Substitutions in a nanobody against a Paenibacillus EFTu/EF1A domain protein

The target is the translation elongation factor EFTu/EF1A C-terminal domain-containing protein from Paenibacillus.

Target sequence: MKTVGTVKIYFLTADEGGQSIIPVGNFSIPIIFEEDRELINGLWSAVIEFHKSPNTQRDTTADLYLLFHEKEEAPNHLIKPGMKFELTTNRVIAKGIIETSKNK

Starting nanobody, numbered sequentially rather than by an antibody scheme: QWQLVESGGGLVQAGGSLRLSCTASGFTVSSYLMGWYRQTAGNEREWVAFITPFGLQLYADSVEGRFTISRDNAKNTVYLQMNSLKPEDTAVYYCAARPPPPGPGLRTDYWGQGTPVTVSS

Backbone model:
Amino acid sequence: MKTVGTVKIYFLTADEGGQSIIPVGNFSIPIIFEEDRELINGLWSAVIEFHKSPNTQRDTTADLYLLFHEKEEAPNHLIKPGMKFELTTNRVIAKGIIETSKNK
Amino acid sequence: QWQLVESGGGLVQAGGSLRLSCTASGFTVSSYLMGWYRQTAGNEREWVAFITPFGLQLYADSVEGRFTISRDNAKNTVYLQMNSLKPEDTAVYYCAARPPPPGPGLRTDYWGQGTPVTVSS
Repeated sequence: MKTVGTVKIYFLTADEGGQSIIPVGNFSIPIIFEEDRELINGLWSAVIEFHKSPNTQRDTTADLYLLFHEKEEAPNHLIKPGMKFELTTNRVIAKGIIETSKNK
Repeated sequence: QWQLVESGGGLVQAGGSLRLSCTASGFTVSSYLMGWYRQTAGNEREWVAFITPFGLQLYADSVEGRFTISRDNAKNTVYLQMNSLKPEDTAVYYCAARPPPPGPGLRTDYWGQGTPVTVSS
């Protein structure tokens, strides 16, 4: 089962702690869900597929799903409307919210 | 054989500081989700902080702004710098290593033996 969220994402500026360059193409990256900051479900990567490609905006929309969504332990249940999240490396580079989700 | 050894605990007055250390052997700390937990008698262990393999630092609300987790890869050591200590920070502090999601197979959290911290008022 693959849960896909429609998300709004804001890529932080360098002054805000993010990156001076924003991603232009689809990518995968570690995700921290607001309701699972203790990482009870482990540390997972999400795939980000921009609705408008190439991406040129810090405020943008995308589809989001877990990179290894097929694994039994994958927290697909966290991909739900209203869930806030952070996209991270050694720092937070973007913040977002899941608007809608569907299972496929 | 892997091992986590904590040190740096002790008695400190409220408002004071301590730095805890956790040295790993048998595995590389930068490949693991490394963290600190604490426990008081009769209660379950409470999460305090994580540092991810990429170096992201995460904190419980109760310690954010006062505690800092860090890592020295050359010494294979994780630190917890505890500032502005309060009596409610009194606990046994445990270092933990959690492997990132692997392929199939069992996952095991690794724990140290703990280092006691007492914060007097």

Every structure and outcome described here comes from computational prediction, not from measurement.

1. The first mutant changes G to H at position 55 of the binder and ranks worse than the starting design, which serves as the reference. G55, in CDR2, only grazes target N90, and with histidine there the binder cannot be placed reliably on the target. Glycine allows backbone angles that other residues find costly, so the loop may need its flexibility or its small size.

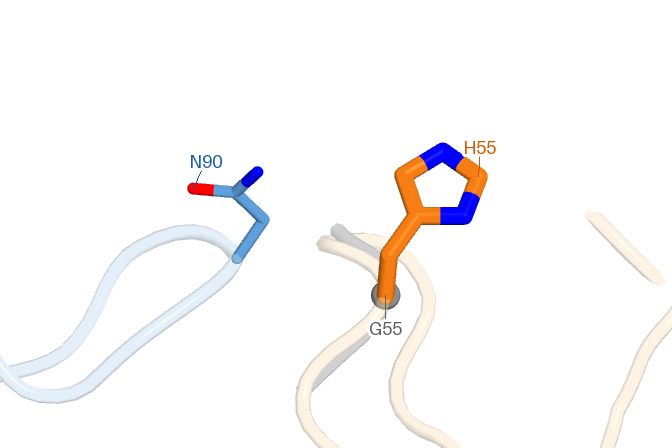
G to H at binder position 55, with the old residue in gray, the new side chain in orange and target N90 in blue. Each close-up shows one of several predicted models, with close polar atoms joined by dashes; the text follows the consensus of the predictions, so the two can differ.

2. Two substitutions come together, L to D at position 33 and P to D at position 53, and predicted affinity falls sharply. In the reference, binder L33 in CDR1 rests against target L39, while binder P53 brushes target L43. The mutant has no dependable binding mode. Carboxylates are costly to bury beside leucines, which is a plausible cause, although this pair cannot show how much each contributes.

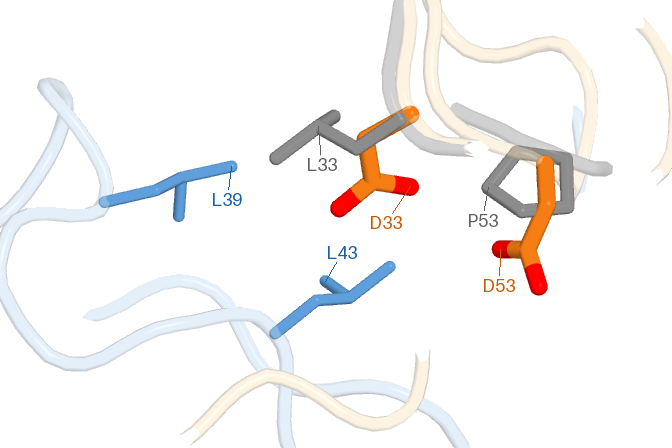
L to D at position 33 and P to D at position 53, with the mutant overlaid on the reference pose beside target L39 and L43.

3. With T to H at position 52, the binder is predicted to bind more weakly. Its compact T52 sits against target L43, whereas the histidine mutant yields no trustworthy arrangement of the complex. The larger imidazole ring may not fit the space that threonine occupies.

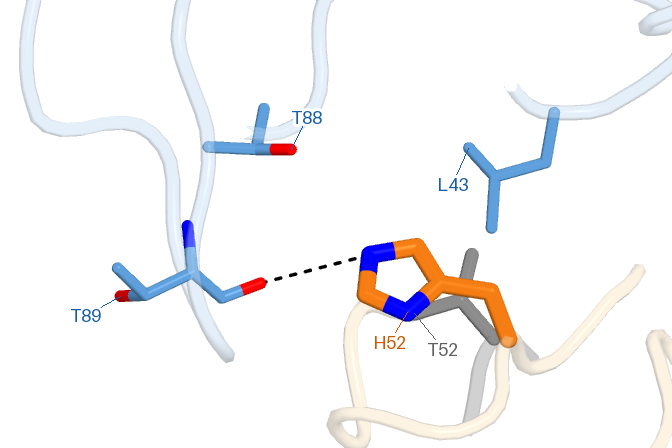
T to H at position 52, shown with target L43, T88 and T89.

4. Combining L to K at position 58 with R to W at position 98 gives a mutant that ranks far worse. Both original residues engage target L39: binder L58 through nonpolar contact, and binder R98, in CDR3, through a hydrogen bond to its backbone. The mutant's placement is uncertain. Tryptophan lacks arginine's flexible reach and may be unable to make that bond, but its effect cannot be separated from that of the lysine.

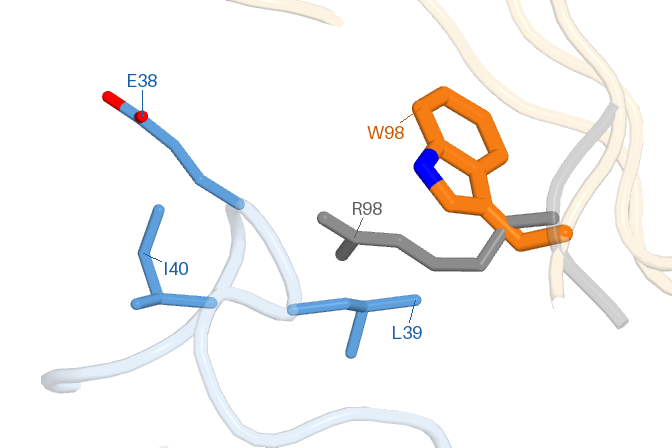
R to W at position 98, with the mutant superimposed on the reference pose near target E38, L39 and I40.

5. Made alone, P to D at position 53 ranks worse than the reference. Proline's light touch on target L43 gives way to a complex that cannot be modelled with confidence. So slight a contact explains little, and proline may matter more for holding CDR2 in shape. The loss is smaller than in mutant 2, suggesting that aspartate at binder position 33 adds harm of its own there.

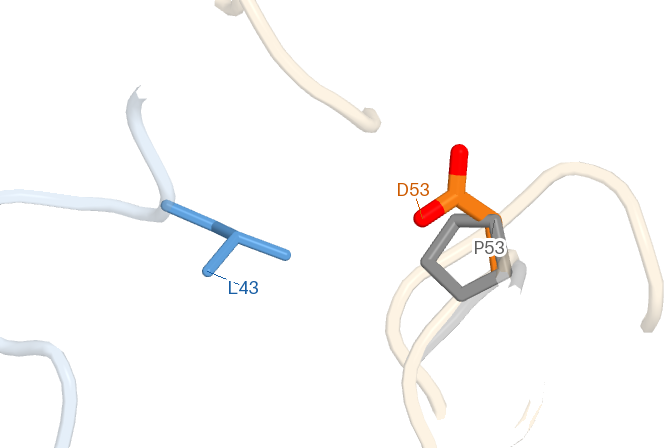
P to D at position 53, shown with target L43.

6. Predicted affinity falls with L to S at position 56. Binder L56 nestles among target I32, T88, N90 and R91, and no convincing pose emerges once serine replaces it. Even polar residues such as threonine and arginine offer carbon surfaces for a leucine to lie against, and serine is probably too short to cover them.

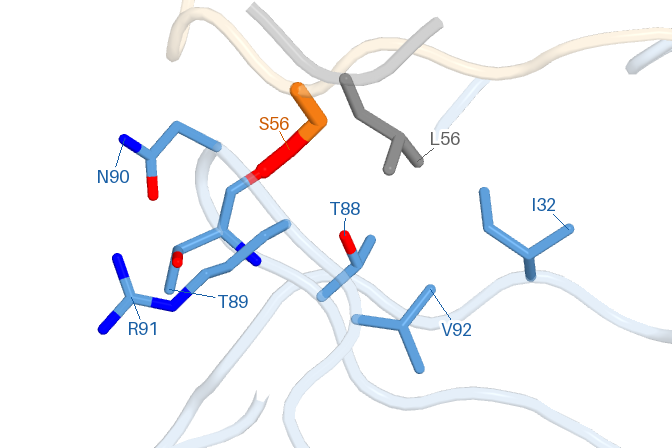
L to S at position 56, with target I32 and the stretch from T88 to V92.

7. This mutant carries F to I at position 50 and L to F at position 58, and it is predicted to bind more weakly. In the reference, binder F50 lies against target E38 and L39, and binder L58 also meets that leucine. The mutant's contacts are too uncertain to read. Both replacements remain hydrophobic, so shape seems to matter at one or both positions.

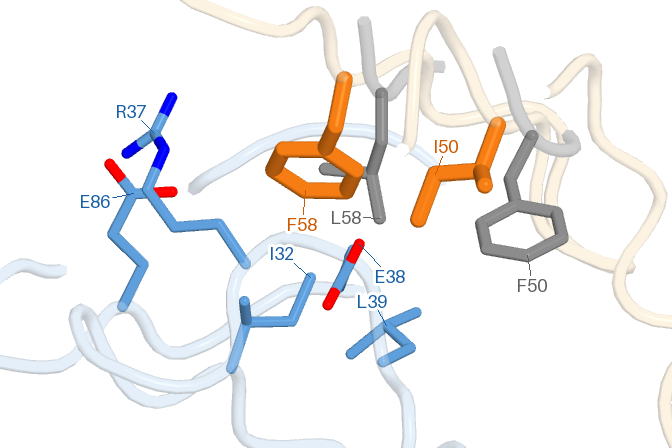
F to I at position 50 and L to F at position 58, among target I32, R37, E38, L39 and E86.

8. Changing L to R at position 58 makes predicted affinity rise sharply. The leucine's contact with target L39 is exchanged for a salt bridge to target E86. Elsewhere, binder R98 now leans on target I40 and hydrogen-bonds to its backbone, while binder W47 loses target R37 and binder L56 loses target I32. Arginine's long, positively charged side chain appears to reach a partner that leucine cannot use. This mutant becomes the reference.

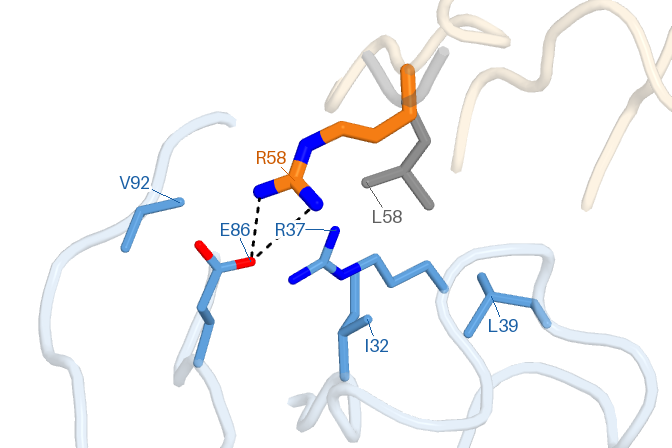
L to R at position 58, with target I32, R37, L39, E86 and V92.

9. The pairing of G to Y at position 55 with P to V at position 101 ranks worse. Tyrosine, like glycine, only skims target N90. Binder P101 sits against target L43 and W44, but valine keeps just a faint contact with L43, and binder R98 no longer rests on target I40. New interactions fail to compensate: binder F54 meets target L43, binder D61 forms a salt bridge with target R37, and binder R98 bonds to the backbone of target E38. Poorer CDR3 packing is a possible cause, though neither substitution is isolated.

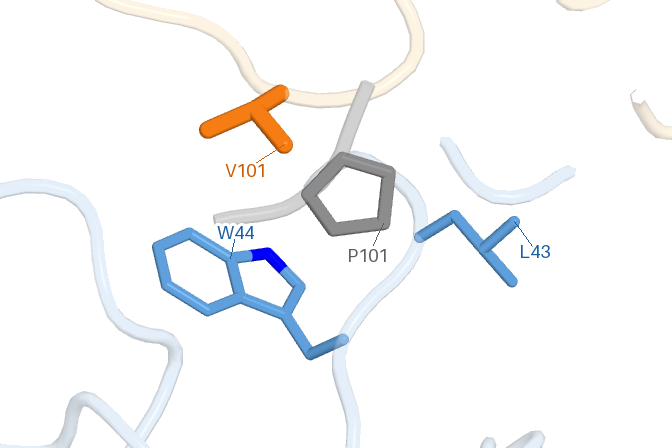
P to V at position 101, beside target L43 and W44.

10. A mutant with F to V at position 50 and L to Y at position 56 is predicted to bind much more weakly. The reference uses F50 to cover target E38 and L39, and L56 to cover target T88, N90 and R91. No reliable complex is found for the mutant. Valine may leave a gap at one site, tyrosine may crowd the other, or both may happen.

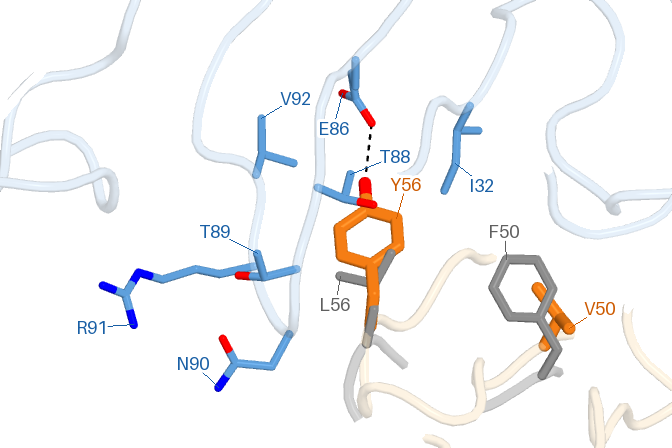
F to V at position 50 and L to Y at position 56, with target I32, E86 and T88 through V92.

11. Predicted affinity falls steeply when L to N at position 56 accompanies P to E at position 101. Binder L56 normally lies along target T88, N90 and R91, and binder P101 against target L43 and W44. With both replaced, the binder's position is unresolved. Polar groups give up favorable contacts with water when buried, and these may find too little in return at either patch.

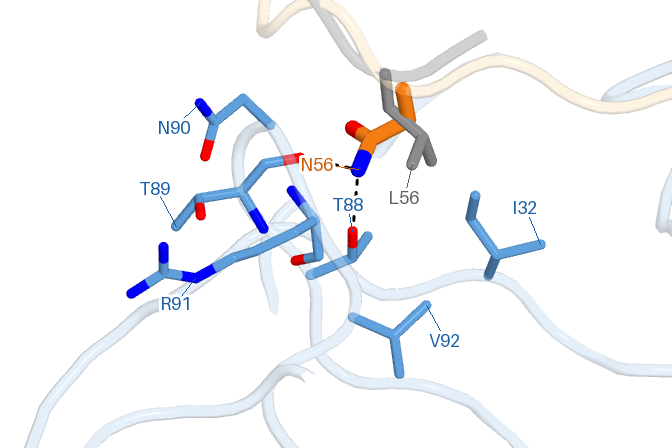
L to N at position 56, shown with target I32 and T88 through V92.

12. The substitution P to S at position 104 leaves predicted affinity essentially unchanged. Binder P104 makes only glancing contact with target E73, and serine finds no consistent partner. This part of CDR3 seems to lie at the rim of the interface, where either residue is tolerated. The reference remains mutant 8.

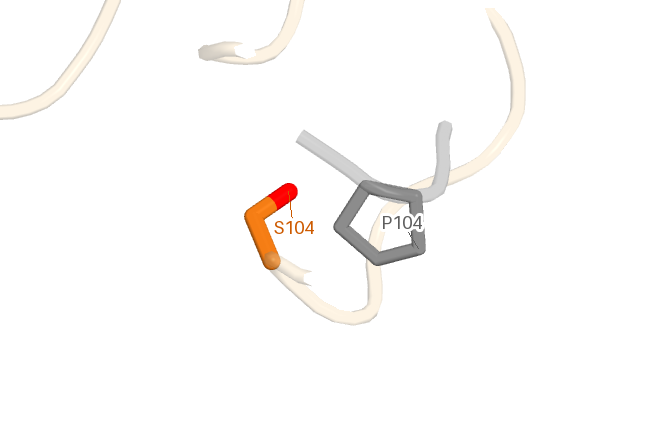
P to S at position 104, with the earlier binder overlaid on the new pose and no target residue near enough to draw.

13. With L to Q at position 33, the design ranks far worse. Binder L33 contacts target L39 and G42 in the reference, and glutamine retains L39 but loses G42. Because glycine has no side chain, a neighbor can fit closely against its backbone. Leucine's branched, nonpolar tip probably suits that surface better than an amide, a reading consistent with the aspartate in mutant 2.

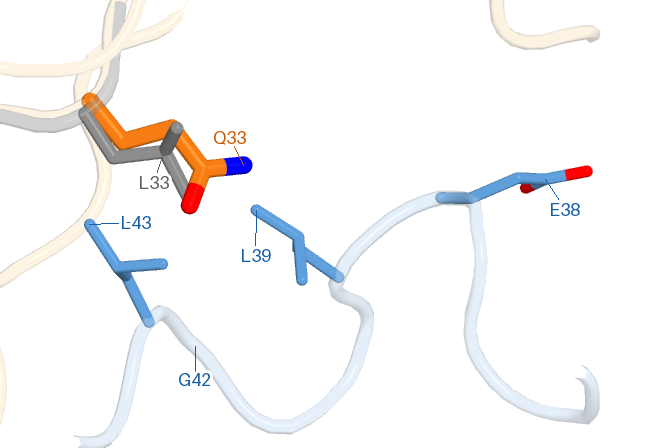
L to Q at position 33, with target E38, L39, G42 and L43.

14. Joining P to V at position 100 with P to S at position 104 gives a binder predicted to bind more tightly. Binder P100 has no lasting contact with the target, whereas valine settles against target L43. Position 104 merely trades a light touch on target E73 for one on K71. Since the serine alone is neutral in mutant 12, valine's added hydrophobic contact is the likelier source of the gain. Both substitutions pass into the new reference.

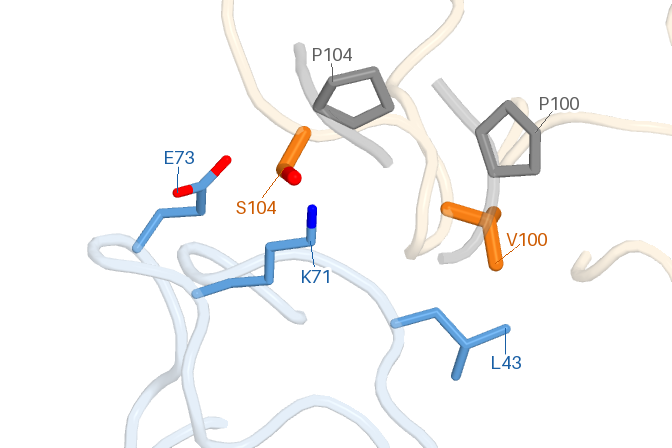
P to V at position 100 and P to S at position 104, with target L43, K71 and E73.

15. Changing P to F at position 101 produces a mutant that ranks about level with the reference. Where proline rests on target L43 and W44, phenylalanine lies against target W44 and K71, and its backbone hydrogen-bonds to those of target L43 and S45. Binder P99 also gains a backbone bond with target L43, binder P102 meets target L67, and binder R107 forms a salt bridge with target E73. These richer contacts do not explain the unchanged rank, and the substitution is not kept.

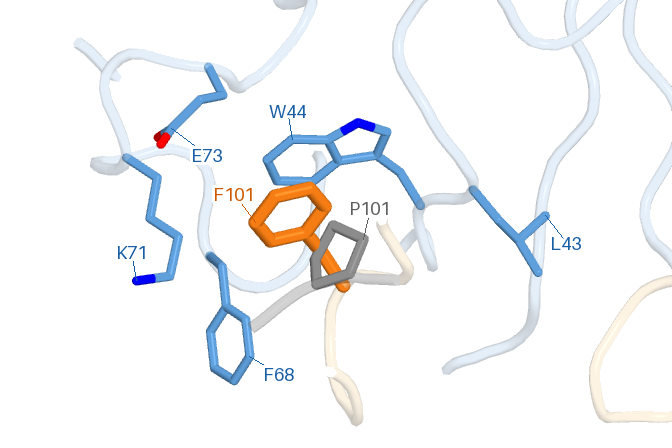
P to F at position 101, among target L43, W44, F68, K71 and E73.

16. Together, L to I at position 56 and P to R at position 101 make predicted affinity fall substantially. Isoleucine keeps target T88 but exchanges N90 and R91 for P30, L43 and T89, while arginine preserves proline's contacts with target L43 and W44. Binder R98 loses its bond to the backbone of target I40 and gains one to E38, and binder F54 leaves target T89. Binder R58 picks up target I32, and binder V100 gains a backbone bond with target L43. The cost could come from a shifted CDR2 or from charge beside a nonpolar patch; the contacts do not settle which.

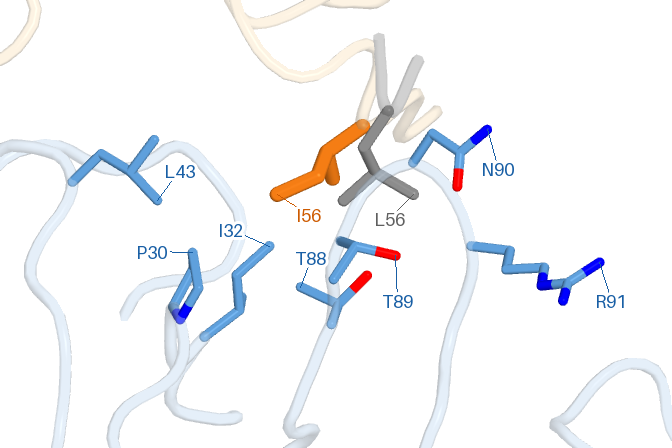
L to I at position 56, with target P30, I32, L43 and T88 through R91.

17. The substitution R to L at position 58 restores the starting residue, and the mutant ranks far worse. Leucine returns to target L39, and the salt bridge with target E86 disappears. This mirrors mutant 8 and supports the inference that the charge pair matters, even with the altered CDR3. The reference keeps R58.

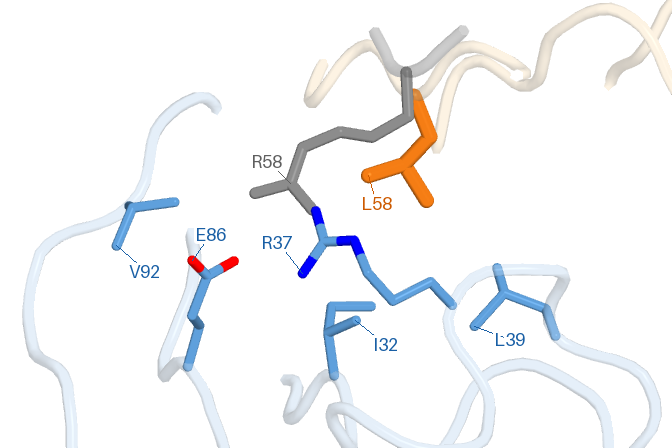
R to L at position 58, with target I32, R37, L39, E86 and V92.

The best design overall is mutant 14, which carries L to R at position 58, P to V at position 100 and P to S at position 104. It ranks far better than the starting nanobody, and its interface is modelled with confidence.

Final sequence: QWQLVESGGGLVQAGGSLRLSCTASGFTVSSYLMGWYRQTAGNEREWVAFITPFGLQRYADSVEGRFTISRDNAKNTVYLQMNSLKPEDTAVYYCAARPVPPGSGLRTDYWGQGTPVTVSS

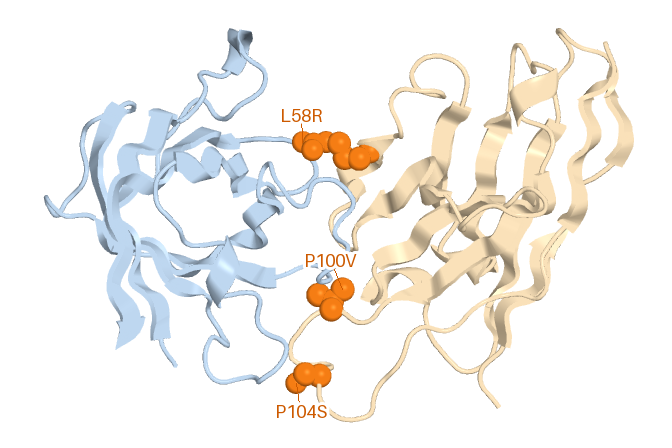
The whole final complex, with the target in pale blue, the binder in pale orange and the side chains that differ from the start as orange spheres.

Against this target, the predictions favor close, mostly nonpolar coverage of the loop from E38 to L43, together with a positive charge that reaches target E86. Arginine at binder position 58 supplies that charge and has the clearest support, since introducing and removing it have large, opposite effects. Along the target loop, the favored binder residues are leucine at 33 against L39 and G42, a compact threonine at 52 against L43, and a small hydrophobic valine at 100, also against L43. Binder W47 and F50 add aromatic surface, and binder R98 hydrogen-bonds to the loop's backbone, though none of these is tested alone.

Beside target T88, N90 and R91, the predictions favor leucine at binder position 56. Every mutant that replaces it ranks worse, although only serine is tried by itself. Near target W44, binder position 101 accepts proline or phenylalanine, while the peripheral position 104 accepts proline or serine.

The predictions argue against polar or acidic replacements for binder L33 and L56, added bulk at T52 or G55, and aspartate in place of P53. They also caution against choosing a design for its added contacts alone, since a mutant can gain new interactions without any rise in predicted affinity.